Reading an antibody interface through its mutations

The target is the Stress-response A/B barrel domain-containing protein, and the binder is an antibody Fv made of two chains, VH and VL. Structures and binding effects here are all computed estimates, and only experiments could confirm them. Residues are numbered sequentially along each chain. A mutation is written as the old residue, its position and the new residue, in one-letter code. Each variant is compared with the parent sequence, meaning the best design so far.

Target sequence: MIKHIVMWRLNDSAYGRSKSENAVKLKNKLLAMKGKVNGLINIEVGFDFSNEKDSCDVVLYSEFEGKQALKEYQLHPDHEEIKRWLSEVRYERRVVDYEI

Starting design, VH then VL: VH: EVQLQQSGAELARPGASVKLSCKASGYYFKDWLLQWVKQRPGQGLEWIGAIDPEFGETRYIQNFKGKATLTADKSSSTAYMQLSSLASEDSAVYYCARFGNQGPKNRKYYWGQGTSVTVSS VL: DIVMTQSPASLSMAIGEKVTIRCITSTDVKGLINWYQQKPGEPPKLLISEKNIRQPGVPSRFSSSGYGTDFVFTIENMLSEDVADYYCLQIGTTPLTFGGGTKLEIK

Predicted complex (target, then binder):
């Protein structure tokens, strides 16, 4: 099983939306990937509530059957569209991929 | 270049409905909230609401709930506002607008040219 | 809804004078205020965006300041082309709300 965890910090505004509105839009885009990729087991998107100095704004927590499924997810056209849109919305991205 | 081209002037009777359009070009229509603003003759600007063209989510100020209905067609890059149960206070210029920035250094805001609605008996 | 109190409602100024327009919000909007100029028959034009950022092509005599609930828009050395209506807009919380406007005229 592959765990794919991504954290973002978002700009204060983009595309006529606040940070919190863009966080919701990001969540909707990511959750719409459900059922589009074989071997995508679980996908969860959360919003930070702590607001600490080192906090990010949004987390993706996802699980895949194997590395090939993760690669298929990352190459999916809908994922590429998310990346294009997100490039103007976020200023920081951190990722951890690990196997269990 | 970004353009918001609005439909032509409307003359309507009390109780009727009109549907205004706003055709967008020069940007990814689904990325941006599209805003609507009312201005009665000789009066200030009043925000009506906004639509997310990608997901169809709408927001309205309270005074326009039930009065205005916002829709969008991604395939034609066109937003619409329907005004129902027209009364004399609905006579105004209506603008569509794209507020906000695209990234930290580009704060270009665009307005349509406005559509005049006249309600007369 | 955030109430926007813009003052004065009208202002007559001589050429070269300093124009001051205030906008008070009913709740904290941080730096999320836009300032618009509108001339007759035209859509509003954004002069200064959130965080007091002057838009490209807008003369340096236009500026704004403020954070939280109290905002000030300034024109140094008024010119005849500055005759217009001016509006503040808060963009921090939906529904967005405009100030009541200020009509600026030549004395």
């Amino acid at each position: 099983m592959i765990k794919h965890i991504v954290m973002w910090r978002l700009n204060d505004s983009a595309y006529g939306r606040s940070k919190s509105e863009n966080a919701v839009k990001l969540k909707n885009k990511l959750l719409a990937m459900k059922g589009k990729v074989n071997g995508l087991i679980n996908i969860e998107v959360g919003f930070d509530f702590s607001n600490e100095k080192d906090s990010c704004d949004v987390v993706l927590y996802s699980e895949f059957e194997g590395k090939q499924a993760l690669k298929e997810y990352q190459l999916h056209p809908d994922h590429e569209e998310i990346k294009r849109w997100l490039s103007e919305v976020r200023y920081e991205r951190r990722v951890v991929d690990y196997e269990i | 270049e970004v353009q918001l081209q609005q439909s032509g002037a409307e003359l309507a009777r009390p109780g009727a409905s009109v549907k205004l359009s706003c055709k967008a070009s020069g940007y990814y229509f689904k990325d941006w909230l599209l805003q609507w603003v009312k201005q009665r003759p000789g009066q200030g600007l009043e925000w009506i609401g906004a639509i997310d063209p990608e997901f169809g989510e709408t927001r309205y100020i309270q005074n326009f709930k039930g009065k205005a209905t916002l829709t969008a067609d991604k395939s034609s890059s066109t937003a619409y506002m329907q005004l129902s149960s027209l009364a004399s206070e609905d006579s105004a210029v209506y603008y569509c607008a794209r507020f906000g920035n695209q990234g930290p250094k580009n704060r270009k805001y665009y307005w349509g040219q406005g559509t005049s609605v006249t309600v007369s008996s | 809804d955030i109430v926007m109190t813009q003052s004065p409602a009208s202002l007559s100024m001589a050429i070269g004078e300093k124009v001051t327009i205030r906008c008070i919000t009913s709740t904290d909007v941080k730096g999320l205020i836009n300032w618009y100029q509108q001339k007759p028959g035209e859509p509003p034009k954004l002069l200064i965006s959130e965080k007091n950022i002057r838009q490209p092509g807008v003369p340096s005599r236009f500026s704004s300041s403020g954070y939280g609930t109290d905002f000030v828009f300034t024109i140094e050395n008024m010119l005849s082309e500055d005759v217009a209506d001016y509006y503040c807009l808060q963009i921090g919380t939906t529904p967005l709300t405009f100030g009541g406007g200020t009509k600026l005229e030549i004395k």

The starting design sits mostly through VH on a strongly charged face of the target. In CDR-H2, VH Asp52 forms salt bridges with target Arg17 and Lys25, VH Glu54 does so with target Lys25 and Lys29, and VH Arg59 pairs with target Glu21. In CDR-H1, VH Asp31 pairs with target Arg84 and VH Lys30 with target Glu81, while VH Tyr28 rests against target Arg84. CDR-H3 lies along the target loop around Tyr15 and Gly16, largely through backbone hydrogen bonds.

1. Q: Is it true that making D31G and D52T together in VH would leave binding to the target unaffected? A: No, predicted binding would drop sharply. In the parent sequence, Asp31 (CDR-H1) pairs with target Arg84 and Asp52 (CDR-H2) with target Arg17 and Lys25. Gly and Thr carry no charge, so neither can replace those salt bridges, which probably contributes to the drop. The model cannot place this variant reliably, and the two mutations cannot be judged separately. The parent sequence stays.

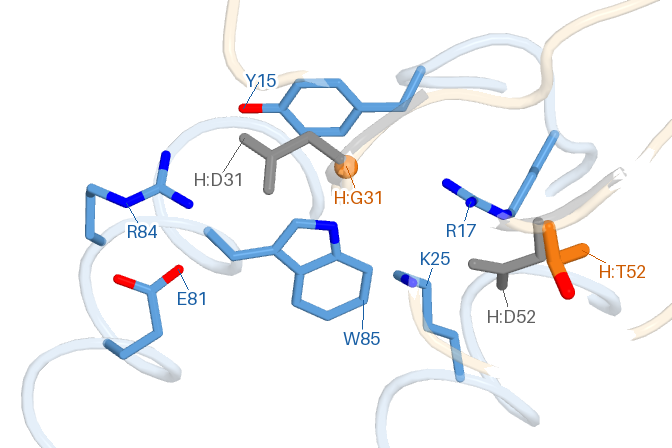
VH D31G and D52T laid onto the earlier design's pose, old side chains gray, new ones orange, and target residues Tyr15, Arg17, Lys25, Glu81, Arg84 and Trp85 blue. Each close-up shows one of several predicted models, with close polar atoms joined by dashes; the discussion ignores those that don't recur across predictions.

2. Q: Would the VH variant carrying Y28N and D52M be a stronger or a weaker candidate for binding the target? A: Much weaker, by prediction. Tyr28 (CDR-H1) lies against target Arg84, and Asp52 (CDR-H2) holds target Arg17 and Lys25 through salt bridges. Met is uncharged and cannot form those bridges, a likely part of the problem. Again the variant has no trustworthy pose, and the pair does not show how much Y28N matters. The parent sequence is unchanged.

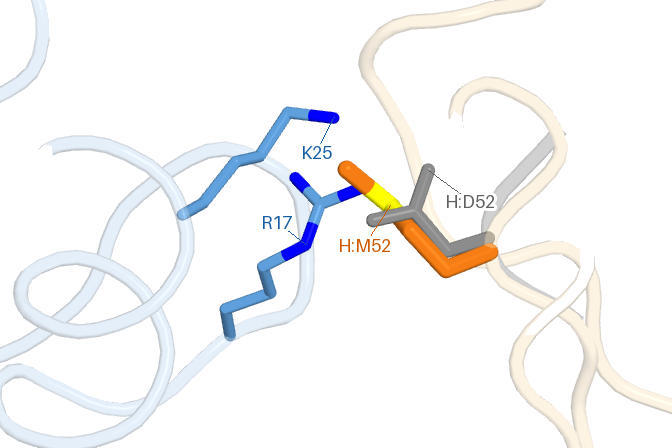
VH D52M laid onto the earlier design's pose, with target residues Arg17 and Lys25.

3. Q: For my report I need a short answer, if you would be so kind: what is the expected effect of Y28L plus D31T in VH on binding? A: Expected to diminish it greatly. Both positions are in CDR-H1. Thr31 still touches target Tyr15 and keeps its backbone hydrogen bond to target Arg17, but the salt bridge with target Arg84 and the contact with target Trp85 are gone. Leu28 makes no lasting contact, where Tyr28 had rested on target Arg84. Losing a charge pair at Arg84 may explain much of the fall, though the two mutations came together. The parent sequence remains.

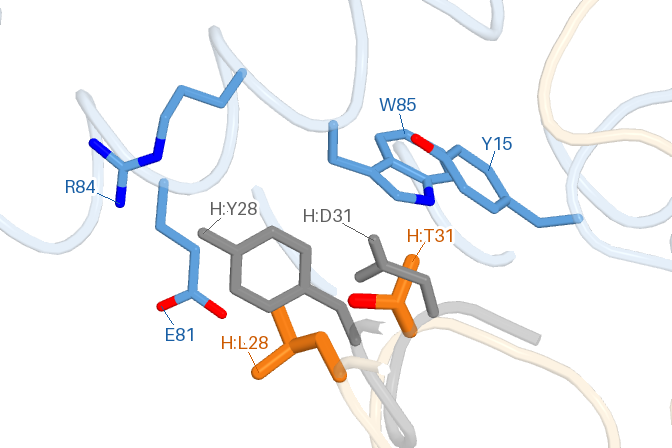
VH D31T and Y28L, with target residues Tyr15, Glu81, Arg84 and Trp85.

4. Q: Would it be possible for you to tell me how binding shifts, if at all, with the N101V variant of VH? A: It hardly shifts, according to the model. Asn101 (CDR-H3) meets target Tyr15 backbone to backbone, and Val101 keeps that same hydrogen bond. Since the side chain is not part of this contact, swapping a polar one for a greasy one plausibly costs little here. With no gain to carry forward, the parent sequence stays.

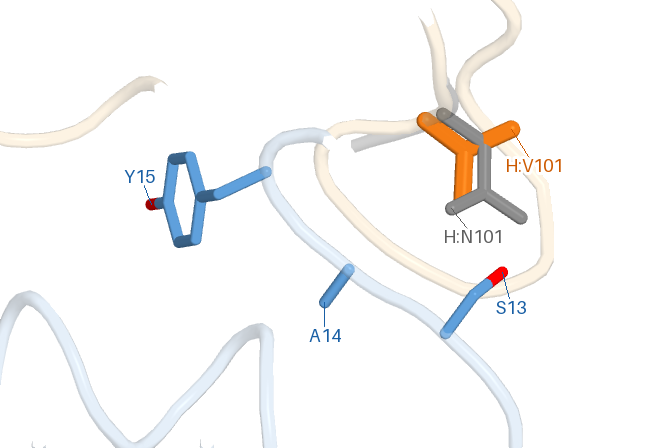
VH N101V, with target residues Ser13, Ala14 and Tyr15.

5. Q: Would you be able to tell me whether F99K in VH damages the interface between this binder and the target? A: No, predicted binding likely holds at about the same level. Phe99 (CDR-H3) shares a backbone-to-backbone hydrogen bond with target Gly16; Lys99 rests against Gly16 instead. Nearby, the VH Asn101 side chain now reaches target Ala14, the backbone of target Tyr15, and target Glu88. Meanwhile VH Phe55 leaves target Asn28 and Lys29, and VH Gln102 leaves target Tyr15. These gains and losses may roughly cancel. The parent sequence is kept.

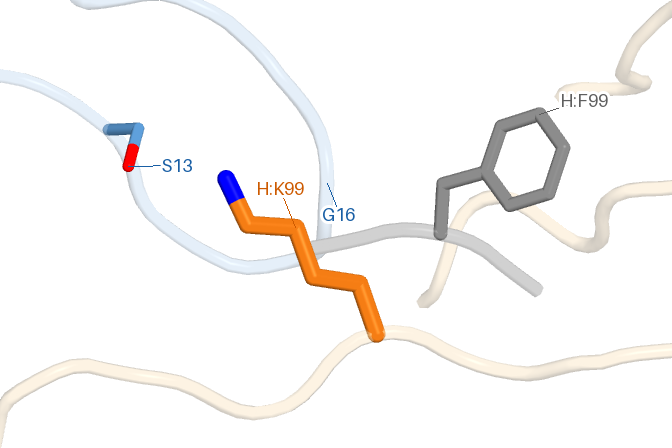
VH F99K, with target residues Ser13 and Gly16.

6. Q: Is it true that I53R in VL would leave binding to the target unaffected? A: No, predicted binding would rise clearly. Yet residue 53 (CDR-L2) has no steady target contact either as Ile or as Arg. The changes appear elsewhere: VH Asn101 gains target Ala14, the Tyr15 backbone and Glu88, while VH Phe55 and Gln102 lose the same contacts as in the previous variant. As that variant was no better than its parent, this rearrangement does not explain the gain, and the reason stays open. I53R joins the parent sequence.

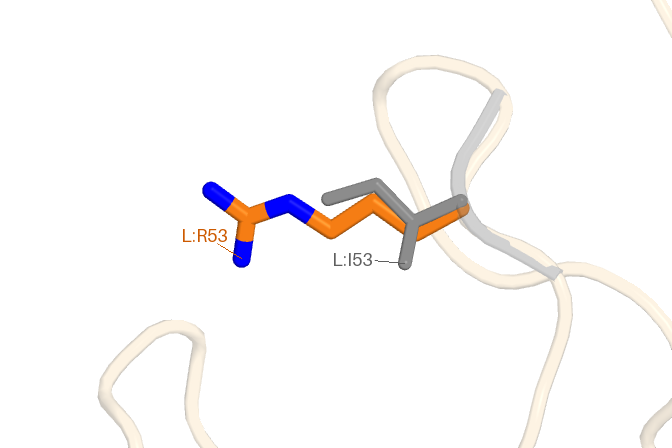
VL I53R, with the old binder laid onto the new pose and no target residue close enough to be drawn.

7. Q: Would the F99K variant of VH, now built on the parent sequence with VL Arg53, be a stronger or a weaker candidate for binding the target? A: Much weaker, by prediction. Phe99 has no steady target contact in this parent, while Lys99 leans on target Gly16. The one contact lost elsewhere is on the other chain, where VL Leu32 (CDR-L1) no longer touches target Asp12. That seems too small to account for so large a fall, so the contacts leave it unexplained. The parent sequence stays.

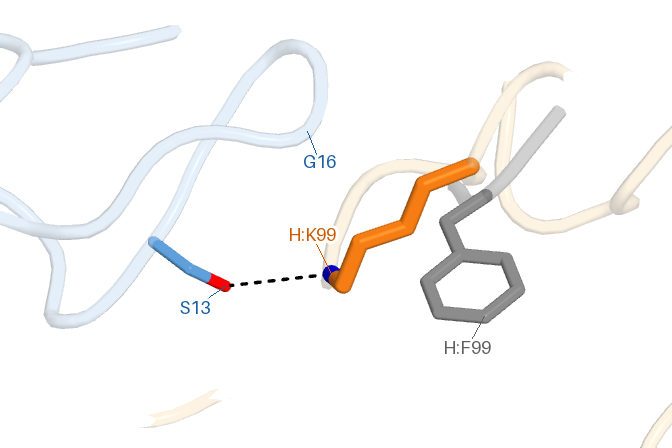
VH F99K, with target residues Ser13 and Gly16.

8. Q: For my report I need a short answer, if you would be so kind: what is the expected effect of F55Y plus G103N in VH on binding? A: Expected to enhance it clearly. Residue 55 (CDR-H2) lacks a steady target contact before and after. Gly103 (CDR-H3) also touches nothing, but Asn103 hydrogen-bonds to target Glu88 and packs against it. A polar side chain suits an acidic partner, so this new contact may well help, though no variant separates the two mutations. Both enter the parent sequence.

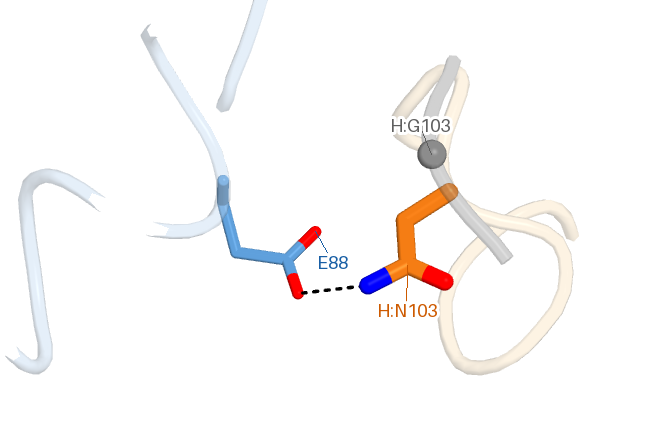
VH G103N, with target residue Glu88.

9. Q: Would it be possible for you to tell me how binding shifts, if at all, with the N101S variant of VH? A: It stays about where it was, in the model's estimate. Asn101 (CDR-H3) touches target Ala14 and uses its side chain to hydrogen-bond to the backbone of target Tyr15 and to target Glu88. Ser101 does all of this and also packs on Glu88. Ser is smaller but still polar, which probably lets it stand in. The parent sequence does not change.

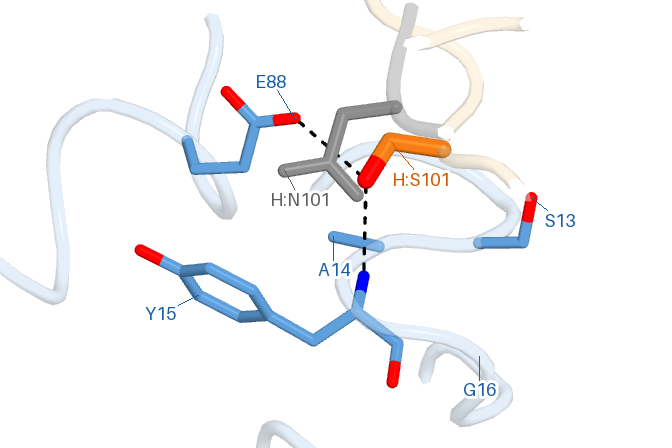
VH N101S, with target residues Ser13, Ala14, Tyr15, Gly16 and Glu88.

10. Q: Would you be able to tell me whether Y28D in VH damages the interface between this binder and the target? A: No, predicted binding likely holds, with no real change. Tyr28 (CDR-H1) packs on target Arg84. Asp28 forms a salt bridge with Arg84 but also sits near target Glu81, which is negative too. Attraction to one and repulsion from the other may offset each other. The parent sequence remains.

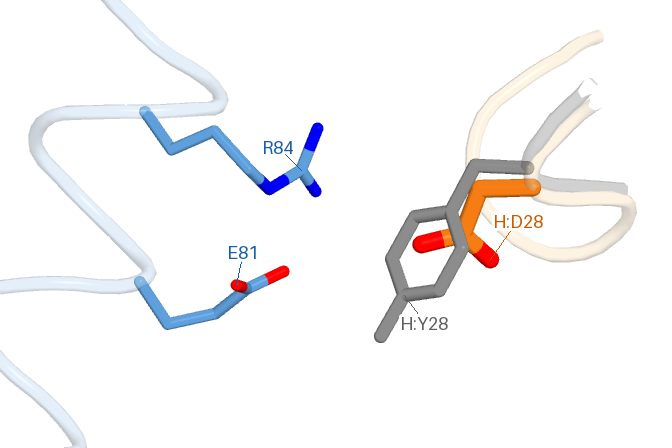
VH Y28D, with target residues Glu81 and Arg84.

11. Q: Is it true that D31N in VH would leave binding to the target unaffected? A: No, predicted binding would drop clearly. Asn31 (CDR-H1) still packs on target Tyr15, keeps the backbone hydrogen bond to target Arg17, and even touches target Trp85. What it lacks is the salt bridge Asp31 makes with target Arg84. Asn is close to Asp in size but neutral, so the missing charge is the likeliest cause. The parent sequence is kept.

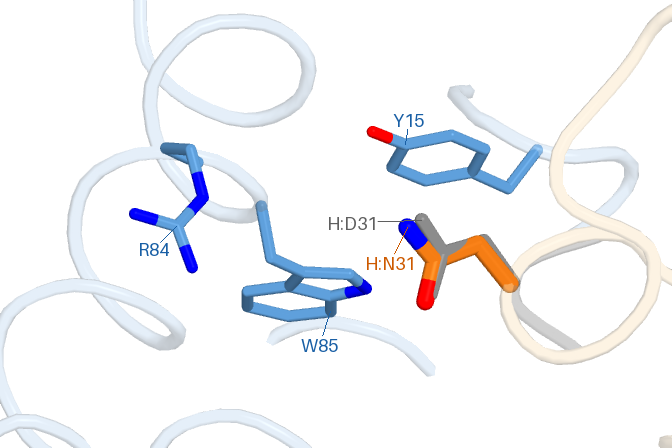
VH D31N, with target residues Tyr15, Arg84 and Trp85.

12. Q: Would the E54I variant of VH be a stronger or a weaker candidate for binding the target? A: Much weaker, by prediction. Glu54 (CDR-H2) forms salt bridges with target Lys25 and Lys29, while Ile54 only grazes Lys25. VH Lys30 also loses its salt bridge with target Glu81. A greasy side chain cannot pair with two lysines, which probably accounts for much of the fall. The parent sequence stays.

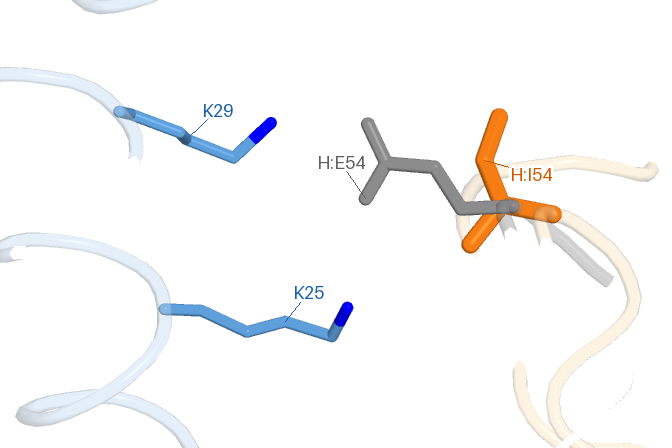
VH E54I, with target residues Lys25 and Lys29.

13. Q: For my report I need a short answer, if you would be so kind: what is the expected effect of D52N in VH on binding? A: Expected to diminish it greatly. Asp52 (CDR-H2) bridges target Arg17 and Lys25; Asn52 makes only faint contact with either. The two side chains are similar in size, so the loss of negative charge is the probable reason. The parent sequence is unchanged.

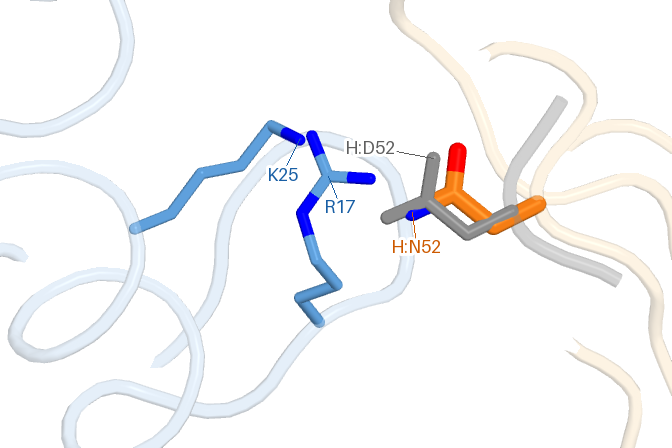
VH D52N, with target residues Arg17 and Lys25.

14. Q: Would it be possible for you to tell me how binding shifts, if at all, with the N106R variant of VH? A: It shifts clearly downward, in the prediction. Asn106 (CDR-H3) hydrogen-bonds to target Glu88 and packs on it. Arg106 packs there too and adds a salt bridge, but VH Asn103 loses its own hydrogen bond to Glu88. The larger Arg may be crowding out that neighbor, so that a well-matched charge brings no net benefit. The parent sequence remains.

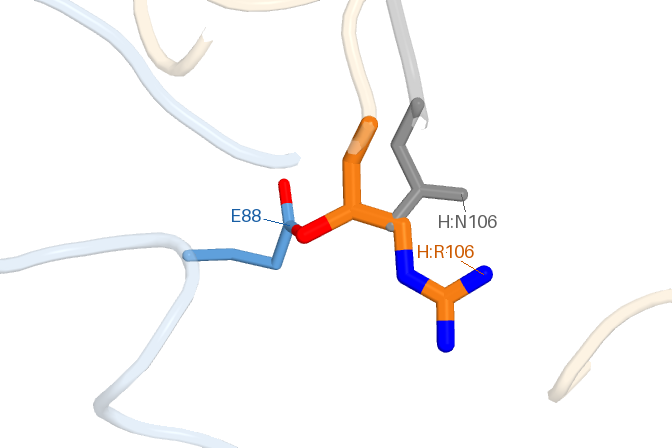
VH N106R, with target residue Glu88.

15. Q: Would you be able to tell me whether Y28S in VH damages the interface between this binder and the target? A: No, predicted binding likely holds at much the same level. Tyr28 (CDR-H1) packs on target Arg84, whereas the small Ser28 has no steady target contact. Losing that packing at so little cost suggests it contributes little. The parent sequence stays.

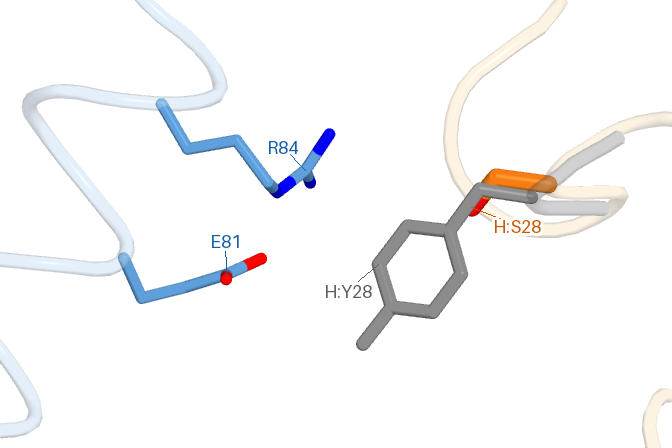
VH Y28S, with target residues Glu81 and Arg84.

16. Q: Is it true that combining F99K and N101S in VH would leave binding to the target unaffected? A: No, predicted binding would drop clearly. Lys99 packs on target Gly16, which Phe99 only grazes, and Ser101 keeps the hydrogen bond to target Glu88 but loses target Ala14 and the Tyr15 backbone. VH Asn103 and Asn106 also lose their hydrogen bonds to Glu88. This weaker polar grip on Glu88 may explain the drop. N101S alone was neutral on this same parent, so the fall comes with F99K or with the combination. The parent sequence is unchanged.

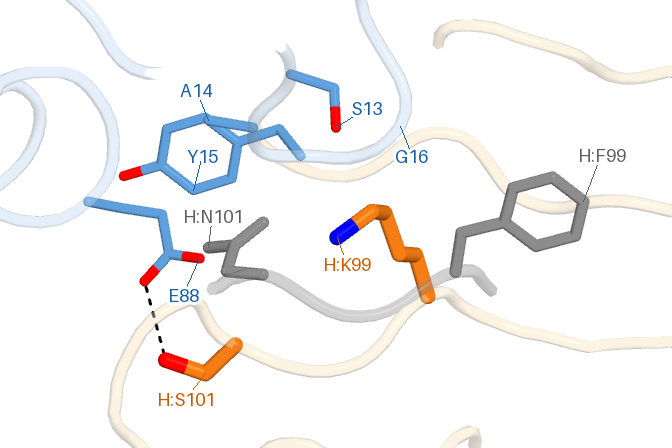
VH N101S and F99K, with target residues Ser13, Ala14, Tyr15, Gly16 and Glu88.

The best design overall is therefore the starting design plus VL I53R, VH F55Y and VH G103N, predicted to bind far better than the start.

Final design, VH then VL: VH: EVQLQQSGAELARPGASVKLSCKASGYYFKDWLLQWVKQRPGQGLEWIGAIDPEYGETRYIQNFKGKATLTADKSSSTAYMQLSSLASEDSAVYYCARFGNQNPKNRKYYWGQGTSVTVSS VL: DIVMTQSPASLSMAIGEKVTIRCITSTDVKGLINWYQQKPGEPPKLLISEKNRRQPGVPSRFSSSGYGTDFVFTIENMLSEDVADYYCLQIGTTPLTFGGGTKLEIK

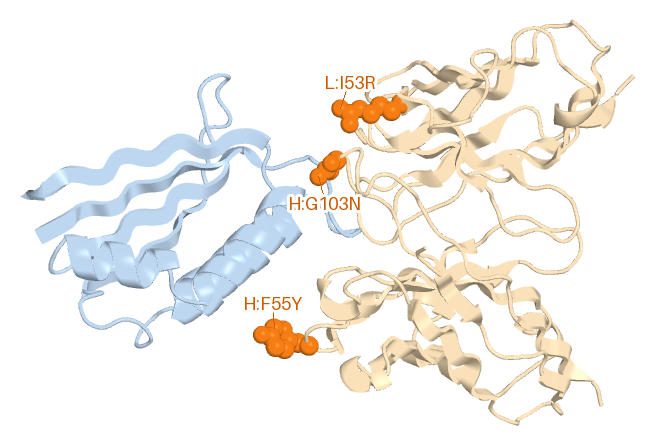
The whole final complex, target pale blue and binder pale orange, with the side chains that differ from the start as orange spheres.

What does this target want from a binder? Above all, the predictions favor negative charge facing its basic patch. VH Asp52, opposite target Arg17 and Lys25, and VH Glu54, opposite target Lys25 and Lys29, look essential: neutral replacements tested alone are predicted to be very costly. VH Asp31, opposite target Arg84, should also stay acidic, though its loss alone looks less severe.

Around target Glu88, the predictions favor compact polar side chains from CDR-H3. VH Asn106 is better left alone than turned into Arg, and VH Asn103 is a promising contact, though its benefit is not separated from that of F55Y. VH position 101 is tolerant, accepting Val in the starting design and Ser later. VH position 28 accepts Asp or Ser on its own.

Lys at VH 99 is best avoided: it was neutral in the starting design but harmful once VL Arg53 was present. That Arg53 is itself favored, for reasons the contacts do not show. VH Lys30 and Arg59 match target Glu81 and Glu21 in charge, but neither was mutated, so their importance remains an expectation.